Scientist: How does a small helical binder grip a surface where exposed leucines lie among charged side chains, with an aromatic loop alongside? The target is a UBN2_3 domain-containing protein from Pentapetalae.

Its sequence is MTNIKNWKFITLDIFGKNYLSWILDVKLHLSAKKLRHTIEEENIASNEERVTALIFLRHHIDDGLKYEYRTVENPLELWQNLNDRFEHLKVVVLPKALNDWSQLRLK

The starting minibinder, of 71 residues, is SLRVAMLVRRYVALVERLIDLAEVSDDPEEIYDFYYGMKSRVEAALQSPHAVELLEEINAEIEAYIAELEQ

Modelled complex:
């Protein structure tokens, strides 16, 4: 029995500790499966494409998050809800680097 | 460190380019496998006292891979 994939699919932490890495993993996976449009606004994804993406997203989030969003049946809606929940973590990590860059530019 | 943060930001930008390339690739599984190899190395580099040098090397490898894909 050969394990074709040795790397670990990331599961979104309930507090979003790995949020940035999870975003990149999900976007690349969906792009590789030609499903990126399922998480884009105003998409025309088929029902089959939406269900496939939703199952993937639900499989890679903490069980607590899976329960909280258990009634969400649209992958775009789930994606947006999770981004809204954890978007502040991108801002916390990035502002220090951006502030240092802005000081360099102003001088 | 600020230099580490800048290199991570560059890494994120390079991964976004890989995401775009995977969307139009005939072999997206190759890009996927490459990404996960690089991600593992980035995670190890961030725990290393040599993070700056390792991240610079990783980013250069991703840039070279993207250049090959775009030819």
């Amino acid at each position: 029995m050969t394990n074709i994939k040795n790397w670990k699919f990331i599961t979104l932490d309930i507090f979003g500790k790995n949020y940035l890495s999870w975003i990149l993993d999900v976007k690349l996976h969906l792009s590789a499966k030609k499903l990126r449009h399922t998480i884009e606004e105003e998409n025309i994804a088929s029902n089959e494409e939406r269900v496939t993406a939703l199952i993937f997203l639900r499989h890679h989030i903490d069980d607590g998050l899976k329960y909280e969003y258990r009634t969400v049946e649209n992958p775009l809606e789930l994606w947006q809800n999770l981004n809204d929940r954890f978007e502040h973590l991108k801002v916390v990590v990035l502002p220090k680097a951006l502030n240092d860059w802005s000081q360099l530019r102003l001088k | 460190s600020l230099r580490v943060a800048m290199l991570v930001r560059r890494y994120v930008a390079l991964v976004e380019r890989l995401i775009d390339l995977a969307e139009v690739s005939d072999d997206p599984e190759e890009i996927y496998d490459f990404y996960y190899g690089m991600k593992s190395r980035v995670e190890a580099a961030l725990q290393s006292p040599h993070a700056v040098e390792l991240l610079e090397e990783i980013n250069a490898e991703i840039e070279a891979y993207i250049a090959e894909l775009e030819q």

Colleague: It has to cover the greasy patches while giving the charges partners. Binder helix 1 lies over target Leu24 and Leu28 and forms salt bridges with target Lys27 and Arg36, while helix 2 reaches target Trp7, Asp25 and His29. All structures and binding effects here are computed, not measured.

Scientist: What does p.Val24Ala do? Binder Val24, in helix 1, only grazes target Lys34.

Colleague: It ranks lower than the start, which remains the running best. Alanine makes no lasting contact, the pose shifts, and binder Ala22 and Glu23 lose their backbone hydrogen bonds to target Lys34. Valine may help position the end of this helix.

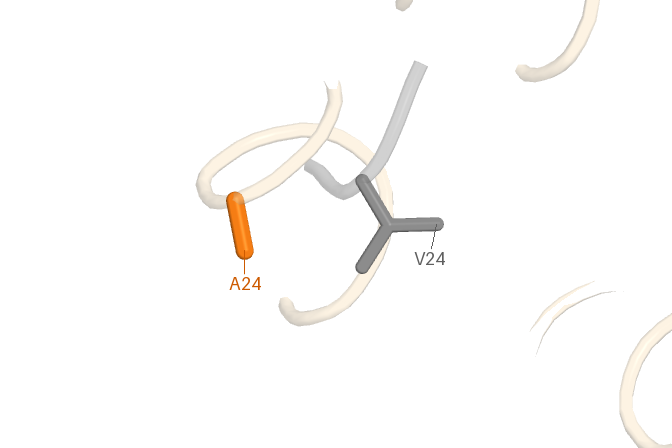
The p.Val24Ala site, with no target residue near enough to draw; close-ups show old side chains in gray, new ones in orange and target residues in blue. Here and below, any dashes link polar atoms that lie close in one sampled model; some don't hold up in repeat predictions, and the text doesn't count them.

Scientist: And p.Glu23Ser with p.Glu29Asp? Binder Glu23 hydrogen-bonds to target Ser31, leans on Arg36 and makes a backbone bond to Lys34. Binder Glu29, in helix 2, has no regular partner.

Colleague: The pair is superior by the score and becomes the running best. Ser23 keeps both hydrogen bonds, so the long acidic side chain seems dispensable. Asp29 also finds no partner, and binder Tyr32 leaves target Trp7 and Leu28. These contacts don't explain the gain.

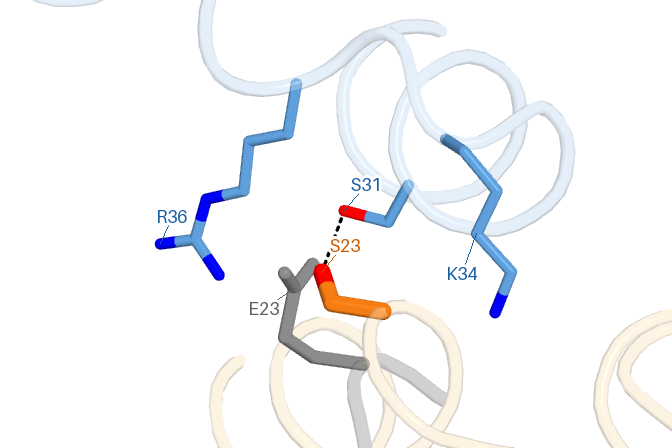
The p.Glu23Ser edit with target Ser31, Lys34 and Arg36.

Scientist: What about p.Tyr36His, where the helix 2 tyrosine rests against target Trp7 and Asp25?

Colleague: The modelled interaction gets stronger, so His36 is carried forward. It merely brushes target Asp25. Perhaps a smaller ring fits more easily one turn from the bulky binder Tyr32.

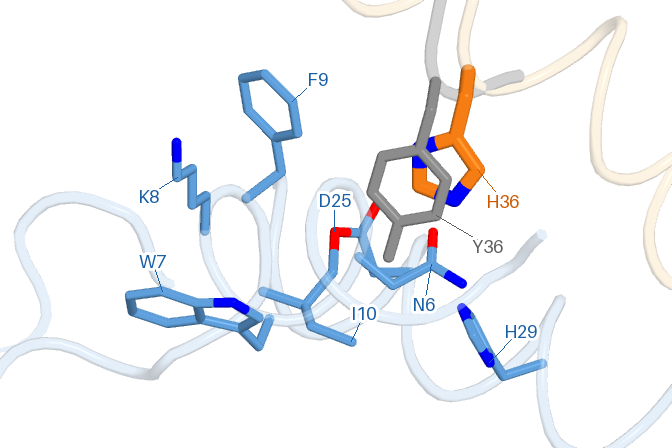
The p.Tyr36His edit near target Trp7, Phe9, Asp25 and His29.

Scientist: How do p.Leu18Tyr and p.Tyr32Asn fare? Binder Leu18, in helix 1, skims target Leu28, while Tyr32 lies against target His29 and hydrogen-bonds to it.

Colleague: They rank far lower, with no reliable placement of the binder. Asparagine offers little nonpolar surface, and tyrosine at 18 may crowd the helices. Either could be responsible.

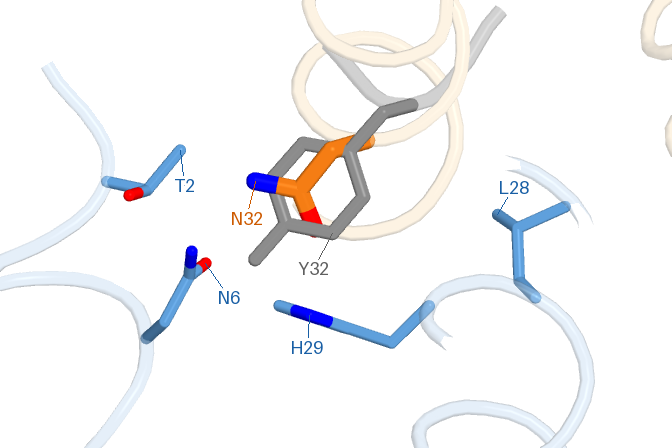
The p.Tyr32Asn edit, overlaid on the earlier pose, near target Leu28 and His29.

Scientist: Take p.Ala22Trp. Binder Ala22 sits against target Ser31, and its backbone bonds to Lys34.

Colleague: That is predicted to be severely damaging. No convincing complex emerges. The helix approaches the target closely here, probably leaving room for a methyl group but not an indole.

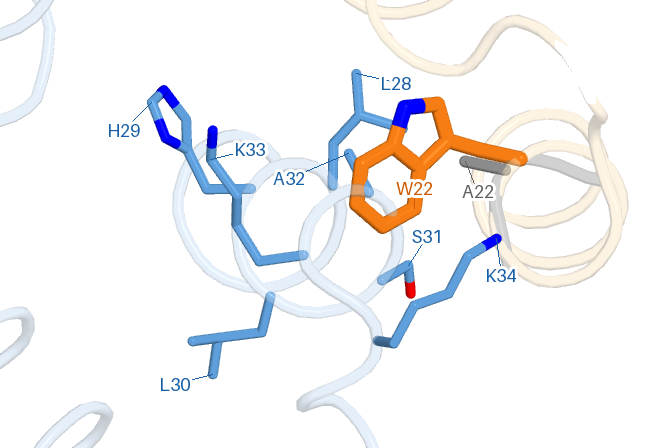
The p.Ala22Trp edit, superimposed on the earlier pose, beside target Ser31, Ala32 and Lys34.

Scientist: What of p.Ile19Met with p.Asp27Asn? Binder Ile19 nestles against target Lys27, Leu28 and Arg36, with a backbone bond to Ser31. Binder Asp27, in the loop, makes no persistent contact.

Colleague: This variant is expected to be a much weaker binder. Met19 reaches target Leu24 but gives up Arg36 and Ser31, and Asn27 stays unengaged. Binder Val15 loses target Leu24, and binder Asp20 loses its salt bridge. Flexible methionine may seat helix 1 differently, though the lost loop charge could also matter.

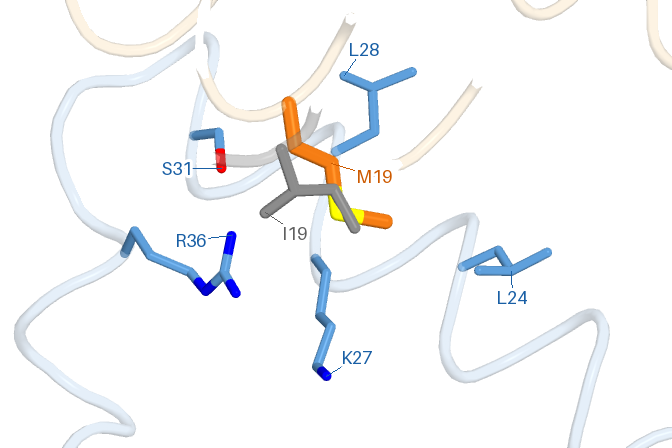
The p.Ile19Met edit among target Leu24, Lys27, Leu28, Ser31 and Arg36.

Scientist: And p.Ser25Trp with p.Tyr35Val? Binder Ser25, in the loop, makes a backbone bond to target Lys34. Binder Tyr35, in helix 2, covers target Leu24 and Leu28 and hydrogen-bonds to Asp25.

Colleague: They are far inferior by the score, and the binding mode becomes uncertain. Valine lacks tyrosine's reach and hydroxyl, while tryptophan may disturb the loop.

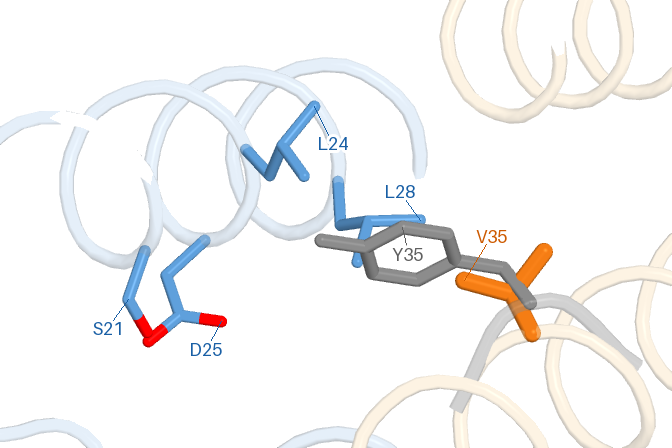
The p.Tyr35Val edit facing target Leu24, Asp25 and Leu28.

Scientist: How about p.Leu2Val with p.Tyr35Ser? Binder Leu2 has no regular target contact, and Tyr35 has the partners just described.

Colleague: The pair ranks far lower, without a dependable pose. Serine has a hydroxyl, but no ring to carry it to target Asp25 or cover the leucines. Losing Tyr35 is the likeliest common cause in both variants, though neither isolates it.

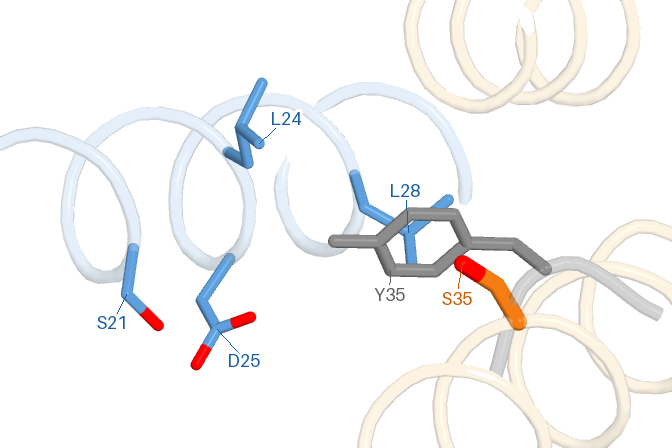
The p.Tyr35Ser edit opposite target Leu24, Asp25 and Leu28.

Scientist: What happens with p.Tyr32Ile? The binder's tyrosine engages target His29 through packing and a hydrogen bond.

Colleague: It is predicted to be advantageous, giving a new running best. Ile32 fits among target Trp7, Leu28, His29 and Ala32. Binder Val8 and Ala22 also gain contacts, while binder Tyr35 and Lys39 loosen somewhat at target Asp25. Compact hydrophobic filling appears to be worth more here than the hydrogen bond.

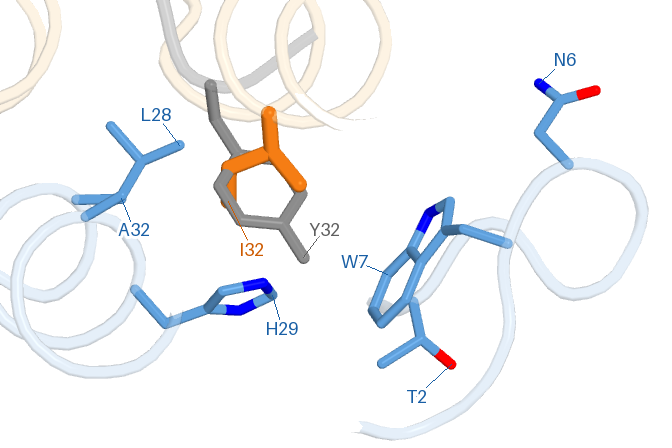
The p.Tyr32Ile edit amid target Trp7, Leu28, His29 and Ala32.

Scientist: And p.Ser23Tyr? Binder Ser23 now makes backbone bonds to target Ser31 and Lys34.

Colleague: It is predicted to be tolerated, ranking about the same, so serine stays. Tyrosine keeps those bonds and lies against target Ser31, Lys34 and Arg36, while binder Ile19 loses Arg36. This position seems to work mainly through its backbone.

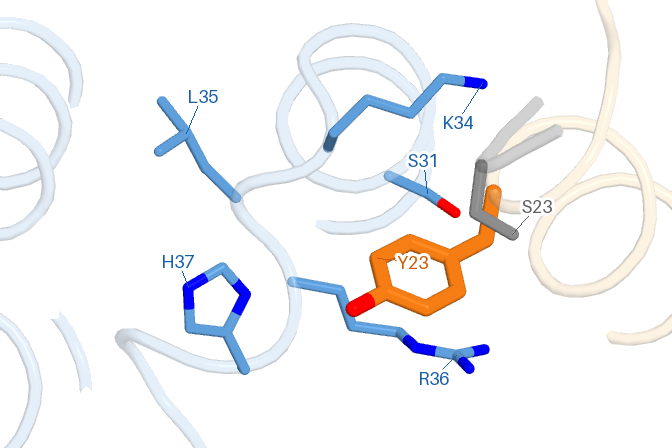
The p.Ser23Tyr edit alongside target Ser31, Lys34 and Arg36.

Scientist: What does p.Pro28Phe do? Binder Pro28, at the start of helix 2, touches target Ala32.

Colleague: The modelled interaction gets much weaker, and the binder has no well-defined position. Proline suits a helix's first turn, and phenylalanine probably sacrifices that rigidity while crowding a close contact.

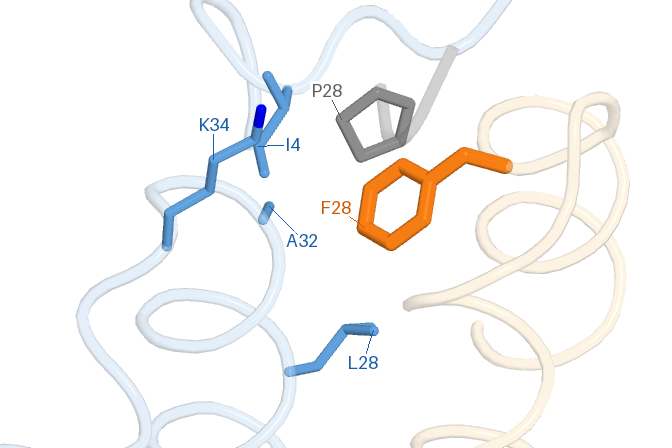
The p.Pro28Phe edit near target Leu28, Ala32 and Lys34.

Scientist: Consider p.Ile19Tyr with p.Asp20Ile. Binder Ile19 meets target Lys27, Leu28, Ser31 and Arg36, and binder Asp20 forms a salt bridge with that arginine.

Colleague: Together they rank far lower and yield no trustworthy pose. Isoleucine cannot pair with the arginine's charge, and tyrosine may be too large at 19. Their effects can't be separated.

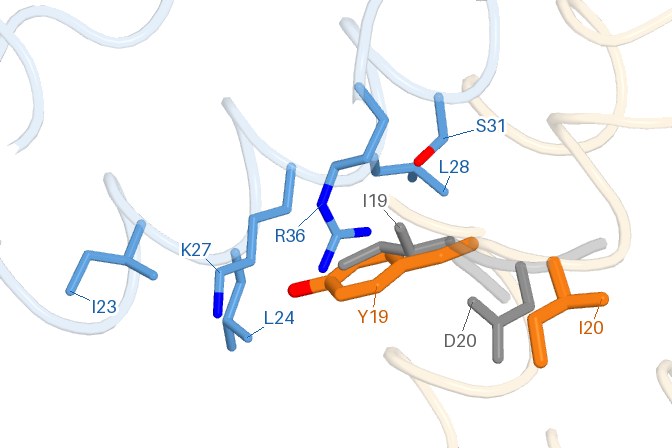
The p.Ile19Tyr and p.Asp20Ile edits by target Lys27, Leu28 and Arg36.

Scientist: And p.Ile19Leu alone, at that same spot against target Lys27, Leu28 and Arg36?

Colleague: It is expected to be a far weaker binder, with the docking left unresolved. Leucine matches isoleucine in size and greasiness but branches farther from the backbone. Shape therefore seems decisive, which also fits the methionine and tyrosine variants.

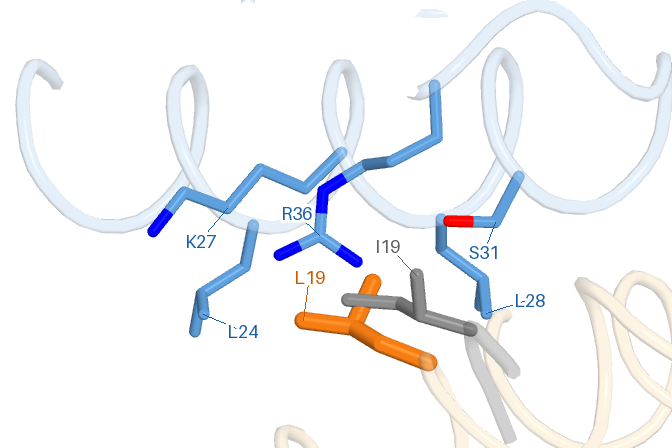
The p.Ile19Leu edit next to target Lys27, Leu28, Ser31 and Arg36.

Scientist: What about p.Ala5Arg with p.His36Tyr? Binder Ala5, in helix 1, grazes target Leu98 and Trp101. Binder His36 now touches target Trp7 and hydrogen-bonds to His29.

Colleague: This variant is superior by the score, and both edits join the running best. Tyr36 spreads over target Trp7, Lys8, Phe9 and His29, keeping the hydrogen bond, while Arg5 only brushes target Leu94. Binder Asp29 and Asp33 engage target Trp7, and binder Lys39 bonds to target Ser21. Histidine ranked above tyrosine when binder residue 32 was tyrosine too, so Ile32 may have made room, although Arg5 could contribute.

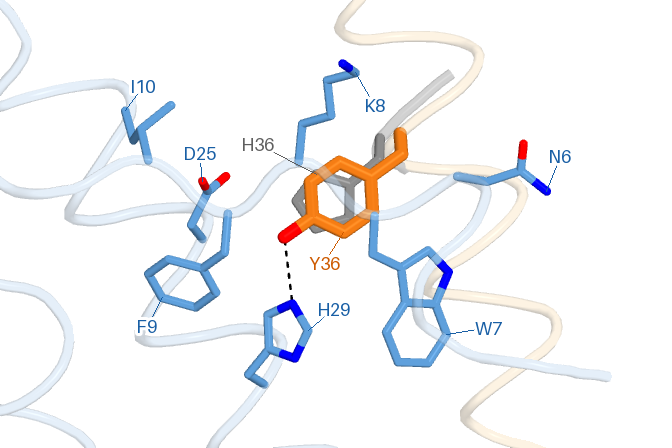
The p.His36Tyr edit with target Trp7, Lys8, Phe9 and His29.

Scientist: How do p.Arg5Met and p.Tyr36Ala compare? They replace that light touch on target Leu94 and the ring spanning target Trp7 to Phe9 and His29.

Colleague: The modelled interaction gets weaker. Neither new residue holds a contact, and binder Asp29, Ile32 and Asp33 all lose target Trp7. That suggests the ring helps organize this loop, though two things change at once.

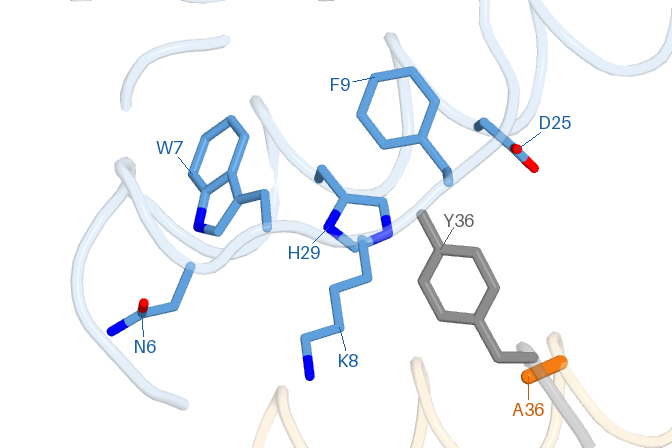
The p.Tyr36Ala edit near target Trp7, Lys8, Phe9 and His29.

Scientist: And p.Val12Ser with p.Tyr36Phe? Binder Val12, in helix 1, covers target Leu20 and Leu24, while Tyr36 lies along the loop and bonds to target His29.

Colleague: The pair is predicted to be highly damaging. Ser12 hardly reaches the leucines. Phe36 keeps the loop contacts but loses target His29, as does binder Ile32. Both poorer leucine cover and the missing hydroxyl may count.

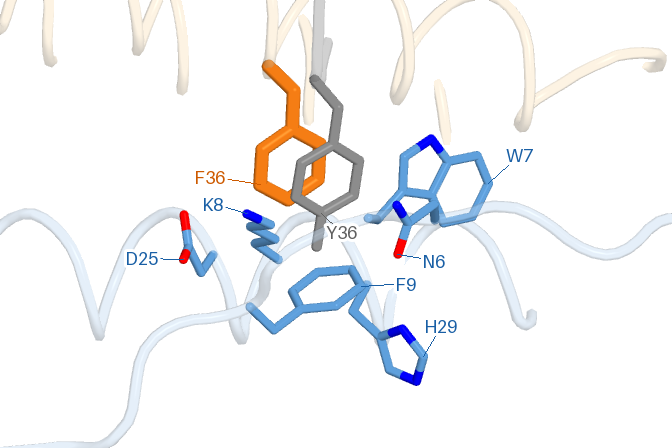
The p.Tyr36Phe edit beside target Trp7, Phe9 and His29.

Scientist: What of p.Pro28Ile with p.Leu46Ala? Binder Pro28 rests on target Ala32, and binder Leu46, farther along helix 2, has no steady partner.

Colleague: They are far inferior by the score. The pose shifts, with Ile28 still on target Ala32 and Ala46 meeting target Leu98. Binder Glu16 gains a salt bridge to target Arg36, but binder Ile32 loses target Ala32, and Tyr36 its packing against His29. As with phenylalanine, losing proline may unsettle the helix start, though Ala46 could share the blame.

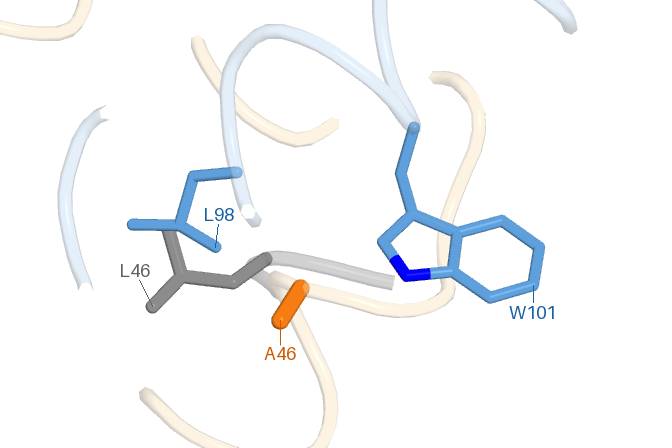
The p.Leu46Ala edit, with the old binder laid onto the new pose, near target Leu98 and Trp101.

Scientist: Which design is best overall?

Colleague: The one carrying p.Ala5Arg, p.Glu23Ser, p.Glu29Asp and p.Tyr32Ile, with tyrosine restored at 36. It ranks far higher than the start, and its predicted interface is confident.

Its sequence is SLRVRMLVRRYVALVERLIDLASVSDDPDEIIDFYYGMKSRVEAALQSPHAVELLEEINAEIEAYIAELEQ

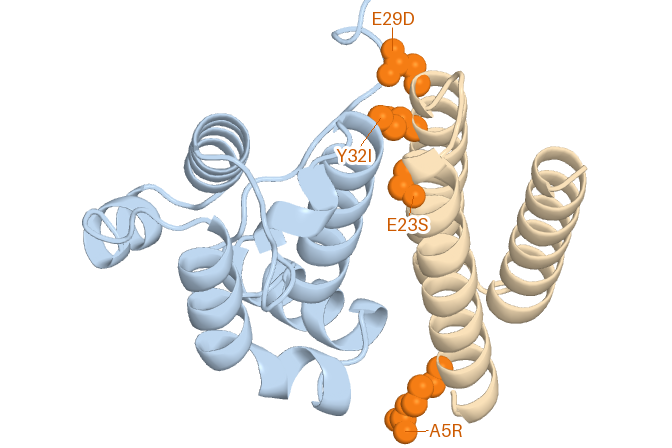
The whole final complex, with the target pale blue, the binder pale orange and side chains that differ from the start as orange spheres.

Scientist: So what does this target want from a binder?

Colleague: The predictions favor closely fitted hydrophobic side chains over the target's leucines: binder Val12 and Val15 at target Leu24, and binder Ile19 and Ile32 around target Leu28. They favor tyrosines where packing and hydrogen bonding combine, with binder Tyr35 reaching target Asp25 and, alongside Ile32, binder Tyr36 joining the aromatic loop to target His29. Around these, binder Glu16, Asp20 and Lys39 pair with target Lys27, Arg36 and Asp25, respectively.

Binder position 23 accepts serine or tyrosine, with its backbone bonds intact. The predictions disfavor bulk at binder positions 22 and 28, trimming Val24, and even a leucine swap at 19. On the less direct evidence of paired edits, they also disfavor small polar residues at 12 and 32 and losing the ring at 35 or 36.